# Nanobody design against a Streptomyces nuclear transport factor 2 family protein

Target sequence: MTVEDFSEVTLRRQRVANDAMYAGDPEPFMAMWSRSEDVSLFGAFGPCKTGWPALSEVFRWVGGRFSNGAMRTEFEVVHAGTELAYTVGYERGELSVDGGPVGPVAIRVTQMYRAEEGQWRLIHRHGDFAPVDESPGR

Starting nanobody (VHH), numbered sequentially along the chain: EVQLVESGGGQVETGGSLRLSCQASGSTSSIIIAAWFRQRPGKEREFVATINVGSGKTTYGSSVKGRFTISRDNAKSTVYLQMNSLKPEDTAVYYCYAMTRSSDSWGQGTQVTVSS

Co-folded model of the target and the binder:
């Protein structure tokens, strides 16, 4: 069984799913996930969970908080092996959270995918808001 | 799987209206969202509107919000895009899109041309 093209198929689906999430609909994003017990999330808005039931509850909660998203999904690193793939990048733009003012949001995102039944399924997401850059020259 | 066929494109004057249709066939009960995208001349394909098939929730791109309305008719397995107050900038090939858990489907596209 061949797996779908990661860059052309999976990442296009990822952009669609992210656009829906930031408009308040988490279901397309959730559809991309493996339903296994070994999935995990380090969420930018706080929750750190493992296992699909817990992740699904978080995604419904956090997605329900979002509205008026004008967000872009940007991939800095894209790598696909035979059984695992990953991206490193950003989800950023403007967003309203909990009906608050629309404002700038920048989330650093790492996602890992596993080949399952001809599709790349999400198995891990790490998102965060970058800390103050303390490196020299910043 | 899901097959999609768009119709309703054509030429219209600035300020006019068109309604696009997208008829779905195959495993239509598995569709999670339906959407419209467009590709303007010389540009990349861009998001226009989505509808969640289960909840009915709709979302819109900022350039079309307030002018375009996405809707569906479950009995006909059809998704519509009502386009009002059309501008020359809306000239594009419009694509229907459907997402299931196991697949993505795209239509072949329908041309919309808005003349000044």
């Amino acid at each position: 069984m061949t797996v779908e093209d990661f860059s052309e198929v999976t990442l296009r689906r990822q952009r669609v799913a992210n656009d829906a999430m930031y408009a308040g609909d988490p279901e397309p994003f959730m559809a991309m996930w493996s339903r296994s017990e070994d999935v995990s999330l380090f969420g930018a808005f706080g929750p750190c969970k493992t296992g699909w039931p817990a992740l699904s509850e978080v995604f419904r909660w956090v997605g329900g908080r979002f509205s008026n998203g004008a967000m872009r999904t940007e991939f800095e690193v894209v790598h696909a092996g035979t059984e695992l793939a990953y991206t490193v990048g950003y989800e950023r733009g403007e967003l309203s959270v909990d009906g608050g003012p629309v404002g700038p949001v920048a989330i650093r995102v790492t996602q890992m995918y596993r080949a399952e039944e001809g599709q790349w399924r999400l198995i891990h997401r790490h998102g965060d808001f970058a800390p103050v850059d303390e490196s020299p020259g910043r | 799987e899901v097959q999609l066929v768009e119709s309703g494109g054509g030429q219209v004057e600035t300020g006019g209206s068109l309604r696009l249709s997208c008829q779905a066939s195959g495993s239509t009960s598995s569709i999670i969202i339906a959407a419209w995208f467009r590709q303007r001349p010389g540009k990349e394909r861009e998001f226009v509107a989505t509808i969640n098939v289960g909840s009915g929730k709709t979302t819109y791109g900022s350039s079309v919000k307030g002018r375009f309305t996405i809707s569906r008719d479950n009995a006909k397995s059809t998704v519509y895009l009502q386009m009002n107050s059309l501008k020359p900038e809306d000239t594009a090939v419009y694509y229907c899109y459907a997402m299931t858990r196991s697949s993505d489907s795209w239509g072949q596209g329908t041309q919309v041309t808005v003349s000044s």

All structures and effects described here are computed predictions, untested by experiment.

Round 1. The K57H, D104T variant is predicted to bind the target far less tightly than the starting design, which remains the template. In the template, CDR2 residue K57 hydrogen-bonds to the backbone of target G24, and CDR3 residue D104 forms a salt bridge with target R13. The variant has no reliable placement. Threonine cannot replace the charge pairing, but either substitution could be responsible.

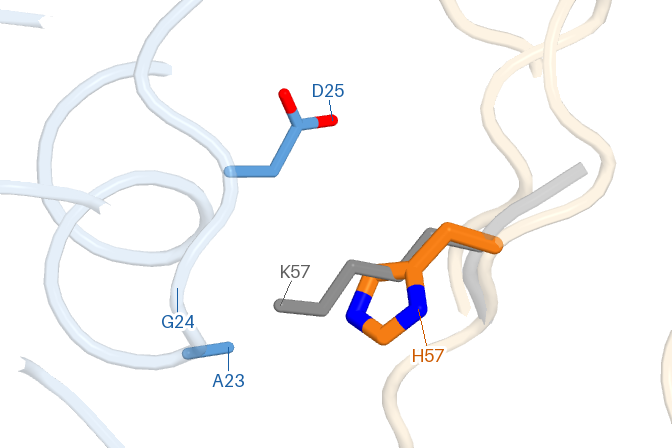
K57H overlaid on the template pose near target A23, G24 and D25, with the old side chain gray, the new one orange and target residues blue. The close-ups each come from a single predicted structure, whose polar contacts are dashed; the text follows the consensus of the predictions, so the two can differ.

Round 2. D104F leaves the binder's predicted hold on the target much looser, and the template is unchanged. Phenylalanine removes the salt bridge to target R13, and no convincing complex emerges. This single substitution suggests that position 104 needs a negative charge to face the neighboring target arginines R12 and R13.

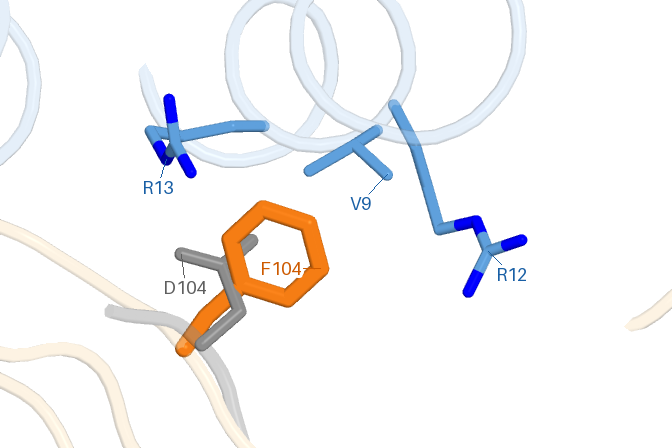
D104F overlaid on the template pose, with target V9, R12 and R13.

Round 3. The I33D, Y97F form is expected to grip the target far less tightly and is dropped. In the template, CDR1 residue I33 rests against target P28, and CDR3 residue Y97 against target V16. The variant's position is uncertain. Placing aspartate against a nonpolar proline is a plausible cost, though the loss of the tyrosine hydroxyl may also matter.

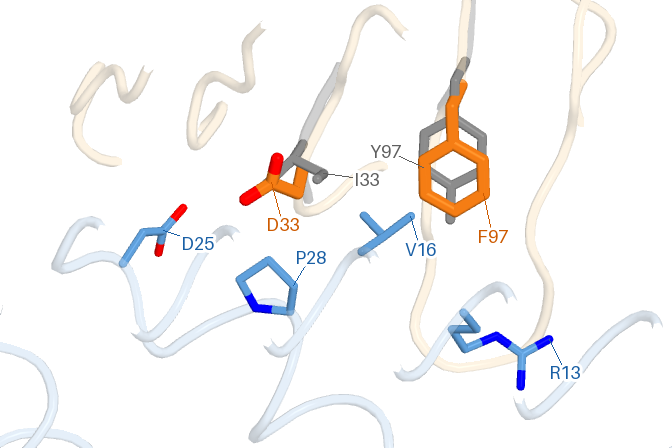
I33D and Y97F, with target R13, V16, D25 and P28.

Round 4. Following Y97N and R101Q, the target is predicted to be bound much worse, so the template stays. Asparagine removes the ring that meets target V16. Glutamine shortens CDR3 residue R101, which hydrogen-bonds to the backbone of target A31 and W33 and lies along target R35 and R121 despite their like charge. With no dependable structure for the variant, the two losses cannot be weighed separately.

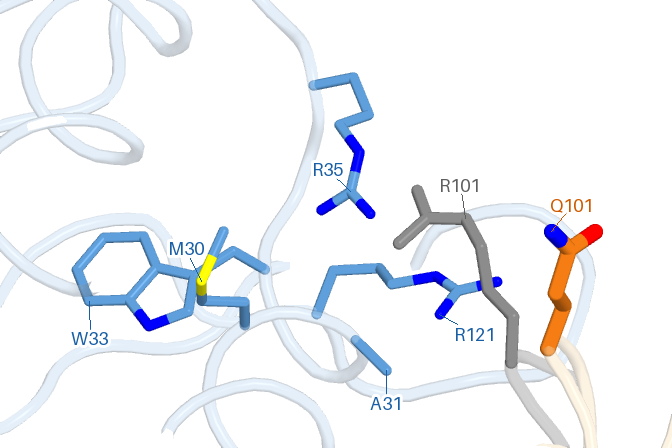
R101Q overlaid on the template pose, with target A31, W33, R35 and R121.

Round 5. The S103G, D104E variant is predicted to bind more tightly and becomes the template. In CDR3, S103 has no steady target contact, while G103 grazes target E4, R13 and Q119. E104 pairs with target R12 in place of R13 and lies against target V9. Elsewhere, binder I32, I33 and Y97 gain contact with target P28, V16 and R12, respectively, while binder T59 leaves target A23 and binder R101 no longer rests on target R35. The longer acid and the flexible glycine may together reseat the loop, but neither is tested alone.

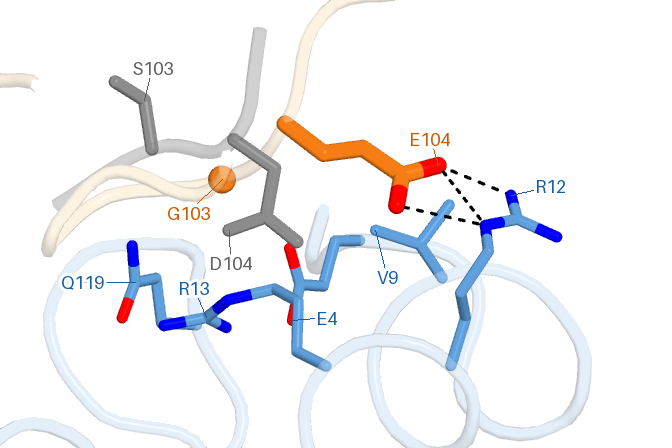
S103G and D104E, with target E4, V9, R12, R13 and Q119.

Round 6. K57I leaves the modelled hold much tighter and is carried forward. In the current template, K57 hydrogen-bonds to the backbone of target A23 and lies against target A23 and D25. Isoleucine gives up the hydrogen bond and keeps contact with D25. The contacts alone do not explain so large a gain, although a compact nonpolar side chain may be easier to settle here than a flexible, charged one.

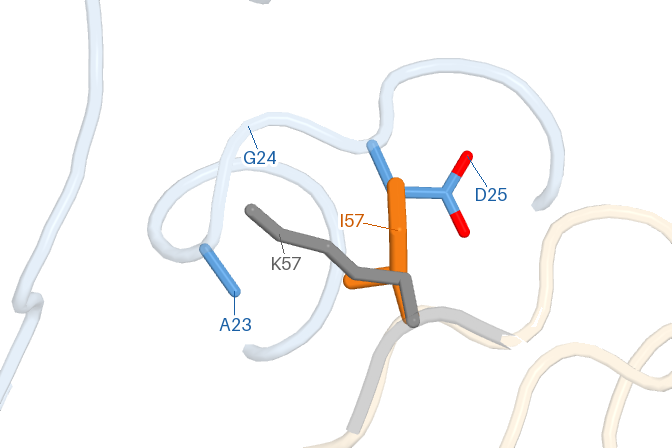
K57I, with target A23, G24 and D25.

Round 7. The T100Y, G103Q form is predicted to grip far less tightly, and the template is retained. CDR3 residue T100 brushes target R13, whereas Y100 finds no steady partner, and Q103 only skims target Q119. Between them, binder R101 loses its backbone hydrogen bonds to target R13 and R121. Larger side chains at one or both positions probably disturb the fit of the loop's main chain.

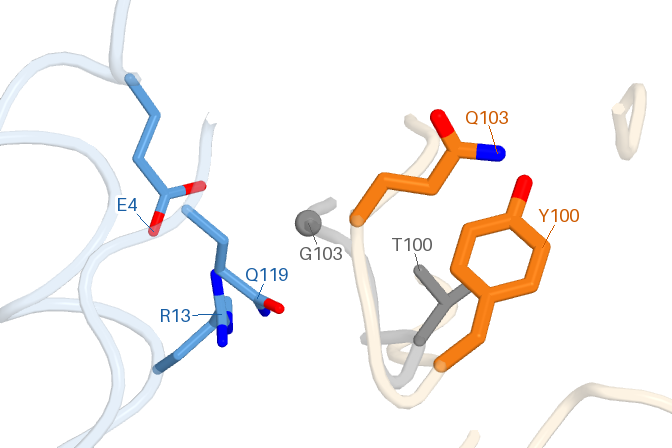
T100Y and G103Q, with target E4, R13 and Q119.

Round 8. Following Y97S, the target is expected to be bound much worse, and the substitution is discarded. Y97 makes only light contact with target R12, R13 and V16 in this template, yet the serine variant cannot be placed with confidence. Those contacts understate the effect. The ring may fill space beside the target helix or support CDR3 itself.

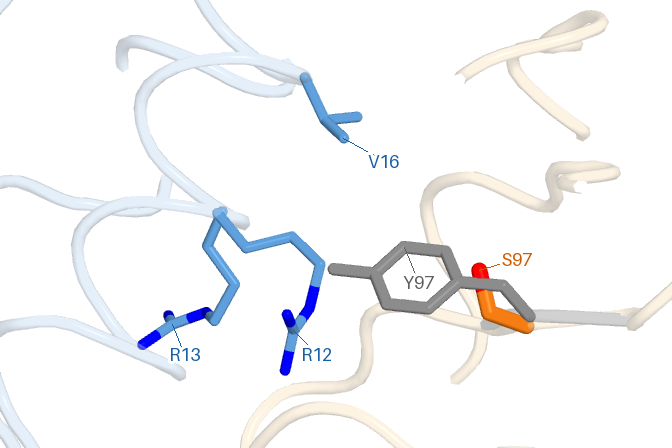
Y97S overlaid on the template pose, with target R12, R13 and V16.

Round 9. The I33V, E104R variant is predicted to bind far less tightly and is not kept. Valine trims a side chain that meets target V16 and P28. Arginine turns the acidic partner of target R12 into a like charge. No reliable arrangement results, and repulsion is the likelier cause, though the two substitutions are not separated.

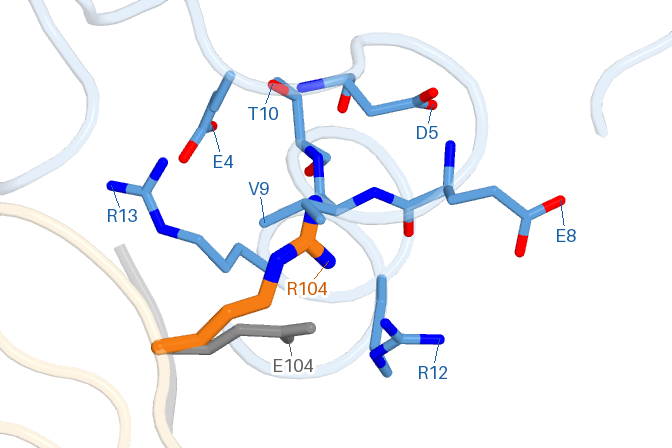
E104R overlaid on the template pose, with target residues including V9, R12 and R13.

Round 10. Y97D with R101D leaves the computed hold much looser, so the template stands. Binder R101 lies against target A31 and close to target R35, and its backbone bonds to target R13 and R121. An acid might seem a better match for these arginines, but the variant has no well-defined binding position. Because the ring at 97 is also lost, this says little about D101 alone.

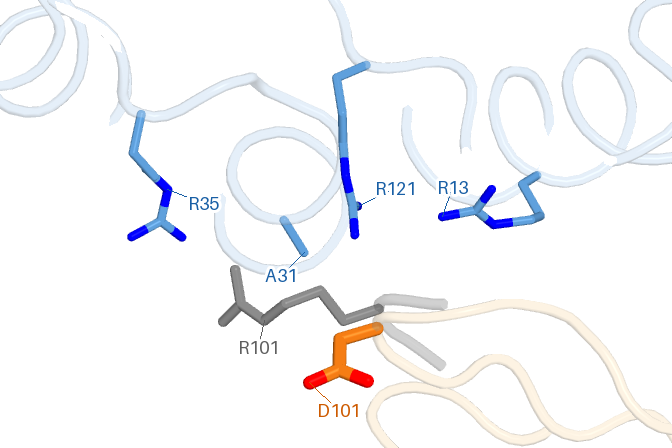
R101D overlaid on the template pose, with target R13, A31, R35 and R121.

Round 11. The Y97N form is predicted to grip far less tightly and is set aside. The tyrosine's light contacts with target R12, R13 and V16 give way to an uncertain complex. Like serine, asparagine is polar but small, which suggests that hydrogen-bonding ability cannot stand in for the ring. This substitution could also account for the round 4 result without R101Q.

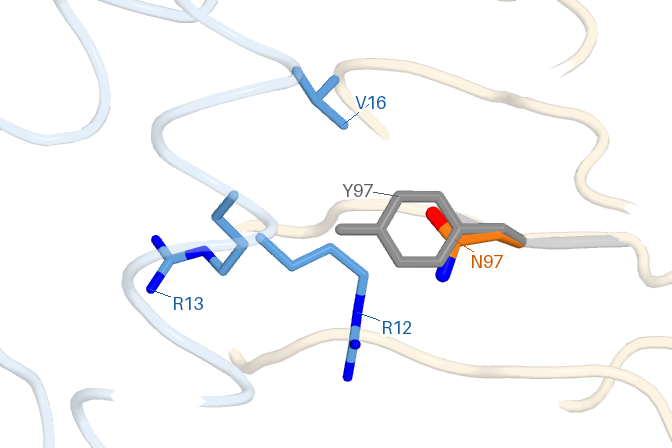
Y97N overlaid on the template pose, with target R12, R13 and V16.

Round 12. Following S102E and E104Y, the target is predicted to be bound much worse, and neither is adopted. In the template, the backbone of CDR3 residue S102 hydrogen-bonds to target Q119, while binder E104 pairs with target R12. The variant finds no convincing fit. An acid at 102 apparently does not make up for removing the one at 104, and it may carry a cost of its own.

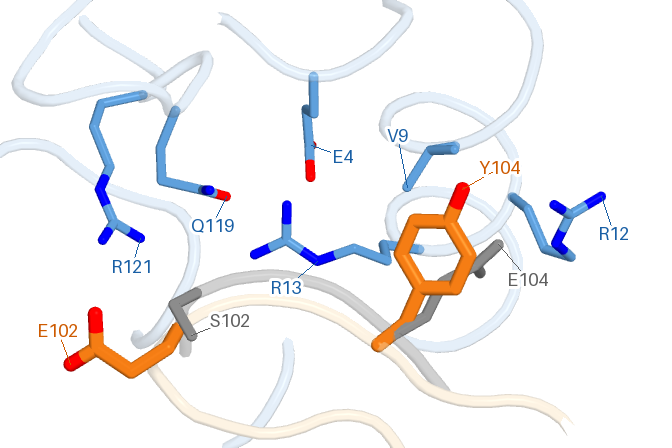
S102E and E104Y overlaid on the template pose, with target V9, R12, R13, Q119 and R121.

Round 13. The Y97R, T100G variant is expected to bind far less tightly, leaving the template as it is. Arginine replaces the ring with a positive charge near target R12 and R13, and glycine removes a side chain that brushes R13. The variant's placement is unreliable. Repulsion, loss of the ring and a floppier loop could each contribute.

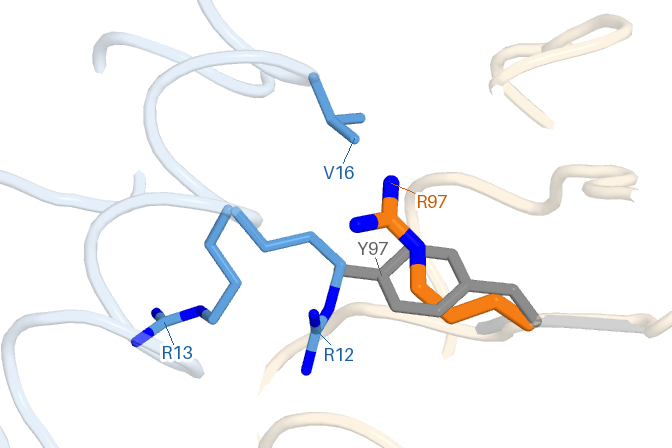
Y97R overlaid on the template pose, with target R12, R13 and V16.

Round 14. M99F with T100A leaves the predicted hold tighter, and this variant becomes the template. In CDR3, F99 meets the same target residues as methionine: R13, V16, P28 and M32. A rigid ring may fill this largely nonpolar patch more fully. Where T100 only grazes target R13, A100 forms a backbone hydrogen bond to it. The gain belongs to the pair, since neither substitution is tried separately.

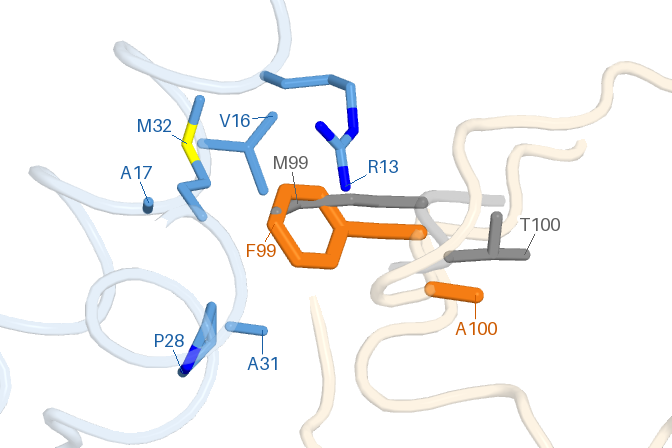
M99F and T100A, with target R13, V16, P28, A31 and M32.

Round 15. The I57K, E104D form, which restores two starting residues, is predicted to grip less tightly and is not retained. K57 trades isoleucine's contacts with target A23 and D25 for hydrogen bonds to the backbone of target A23 and G24. D104 pairs with target R13 again, giving up V9 and R12. Binder R101 gains a backbone hydrogen bond to target Q119, but binder F37 loses target R12, and binder N52 loses its close fit against target D25 and its hydrogen bond to target E27. The result agrees with rounds 5 and 6, and the retained acid may explain why the drop is milder than with other replacements at 104.

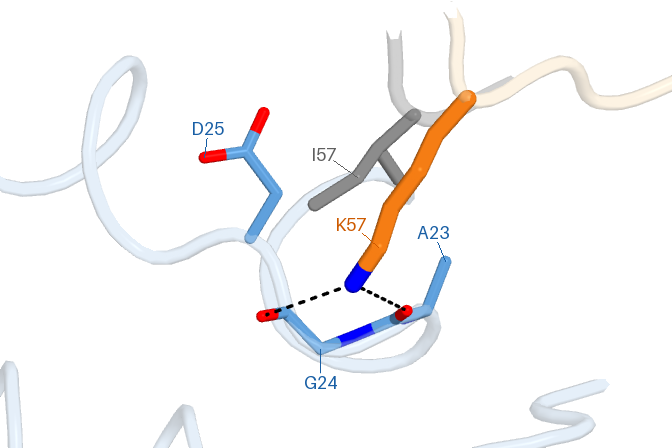
I57K, with target A23, G24 and D25.

Round 16. Following E104G, the target is predicted to be bound much worse, so E104 stays. Glycine removes both the salt bridge to target R12 and the contact with target V9, and no dependable complex is found. Since glycine adds no bulk, crowding alone cannot explain the losses at this position. The missing acid is the common feature of the large ones.

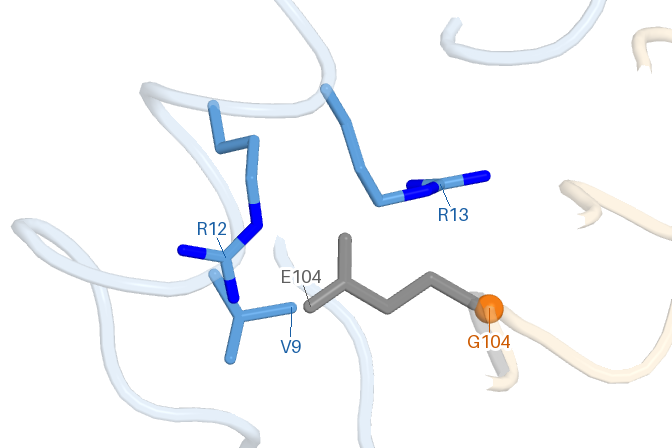
E104G overlaid on the template pose, with target V9, R12 and R13.

Round 17. The Y97A variant is predicted to bind far less tightly, and the template keeps its tyrosine. Y97 rests against target V16, while the alanine variant has no clear position on the target. A small nonpolar residue thus fares like serine and asparagine, pointing to the size and shape of the ring as what matters.

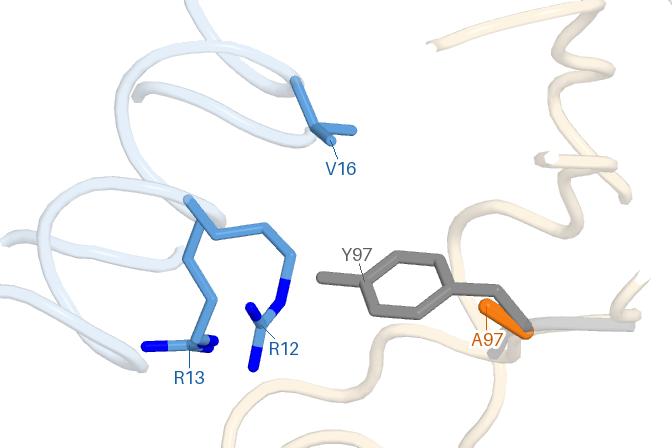
Y97A overlaid on the template pose, with target R12, R13 and V16.

The best design overall is the round 14 template, carrying K57I, M99F, T100A, S103G and D104E. It has a confidently modelled interface and is predicted to bind far more tightly than the starting design.

Final sequence: EVQLVESGGGQVETGGSLRLSCQASGSTSSIIIAAWFRQRPGKEREFVATINVGSGITTYGSSVKGRFTISRDNAKSTVYLQMNSLKPEDTAVYYCYAFARSGESWGQGTQVTVSS

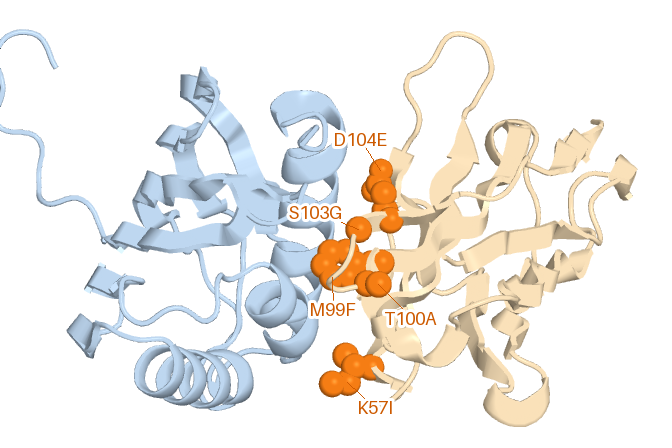
The whole final complex, with the target pale blue, the binder pale orange and side chains that differ from the start as orange spheres.

Against this target, the predictions favor a CDR3 fitted to the helix bearing target V9, R12, R13 and V16. The clearest requirements are an acid at binder position 104, with glutamate reaching target R12 in the best design, and tyrosine at 97 beside target V16. Phenylalanine at 99 covers the patch around target V16, P28 and M32. Small residues at 100 and 103 appear to let the main chain from 100 to 102 bond with target R13, Q119 and R121, although the evidence for 99, 100 and 103 comes from paired substitutions. Binder R101 reaches the backbone of target A31 and W33 despite nearby positive charges, but its replacement is never tested alone.

Outside CDR3, the predictions favor isoleucine over lysine at 57, against target A23 and D25. The best design also keeps nonpolar I32 and I33 against target P28, polar N52 bonded to target D25 and E27, and framework aromatics F37 and W106 against target R12. The changes to avoid are a neutral or positive residue at 104 and a small side chain at 97. Charge at 33 or 97 and added bulk at 100 and 103 also look unfavorable, on the weaker evidence of combined substitutions.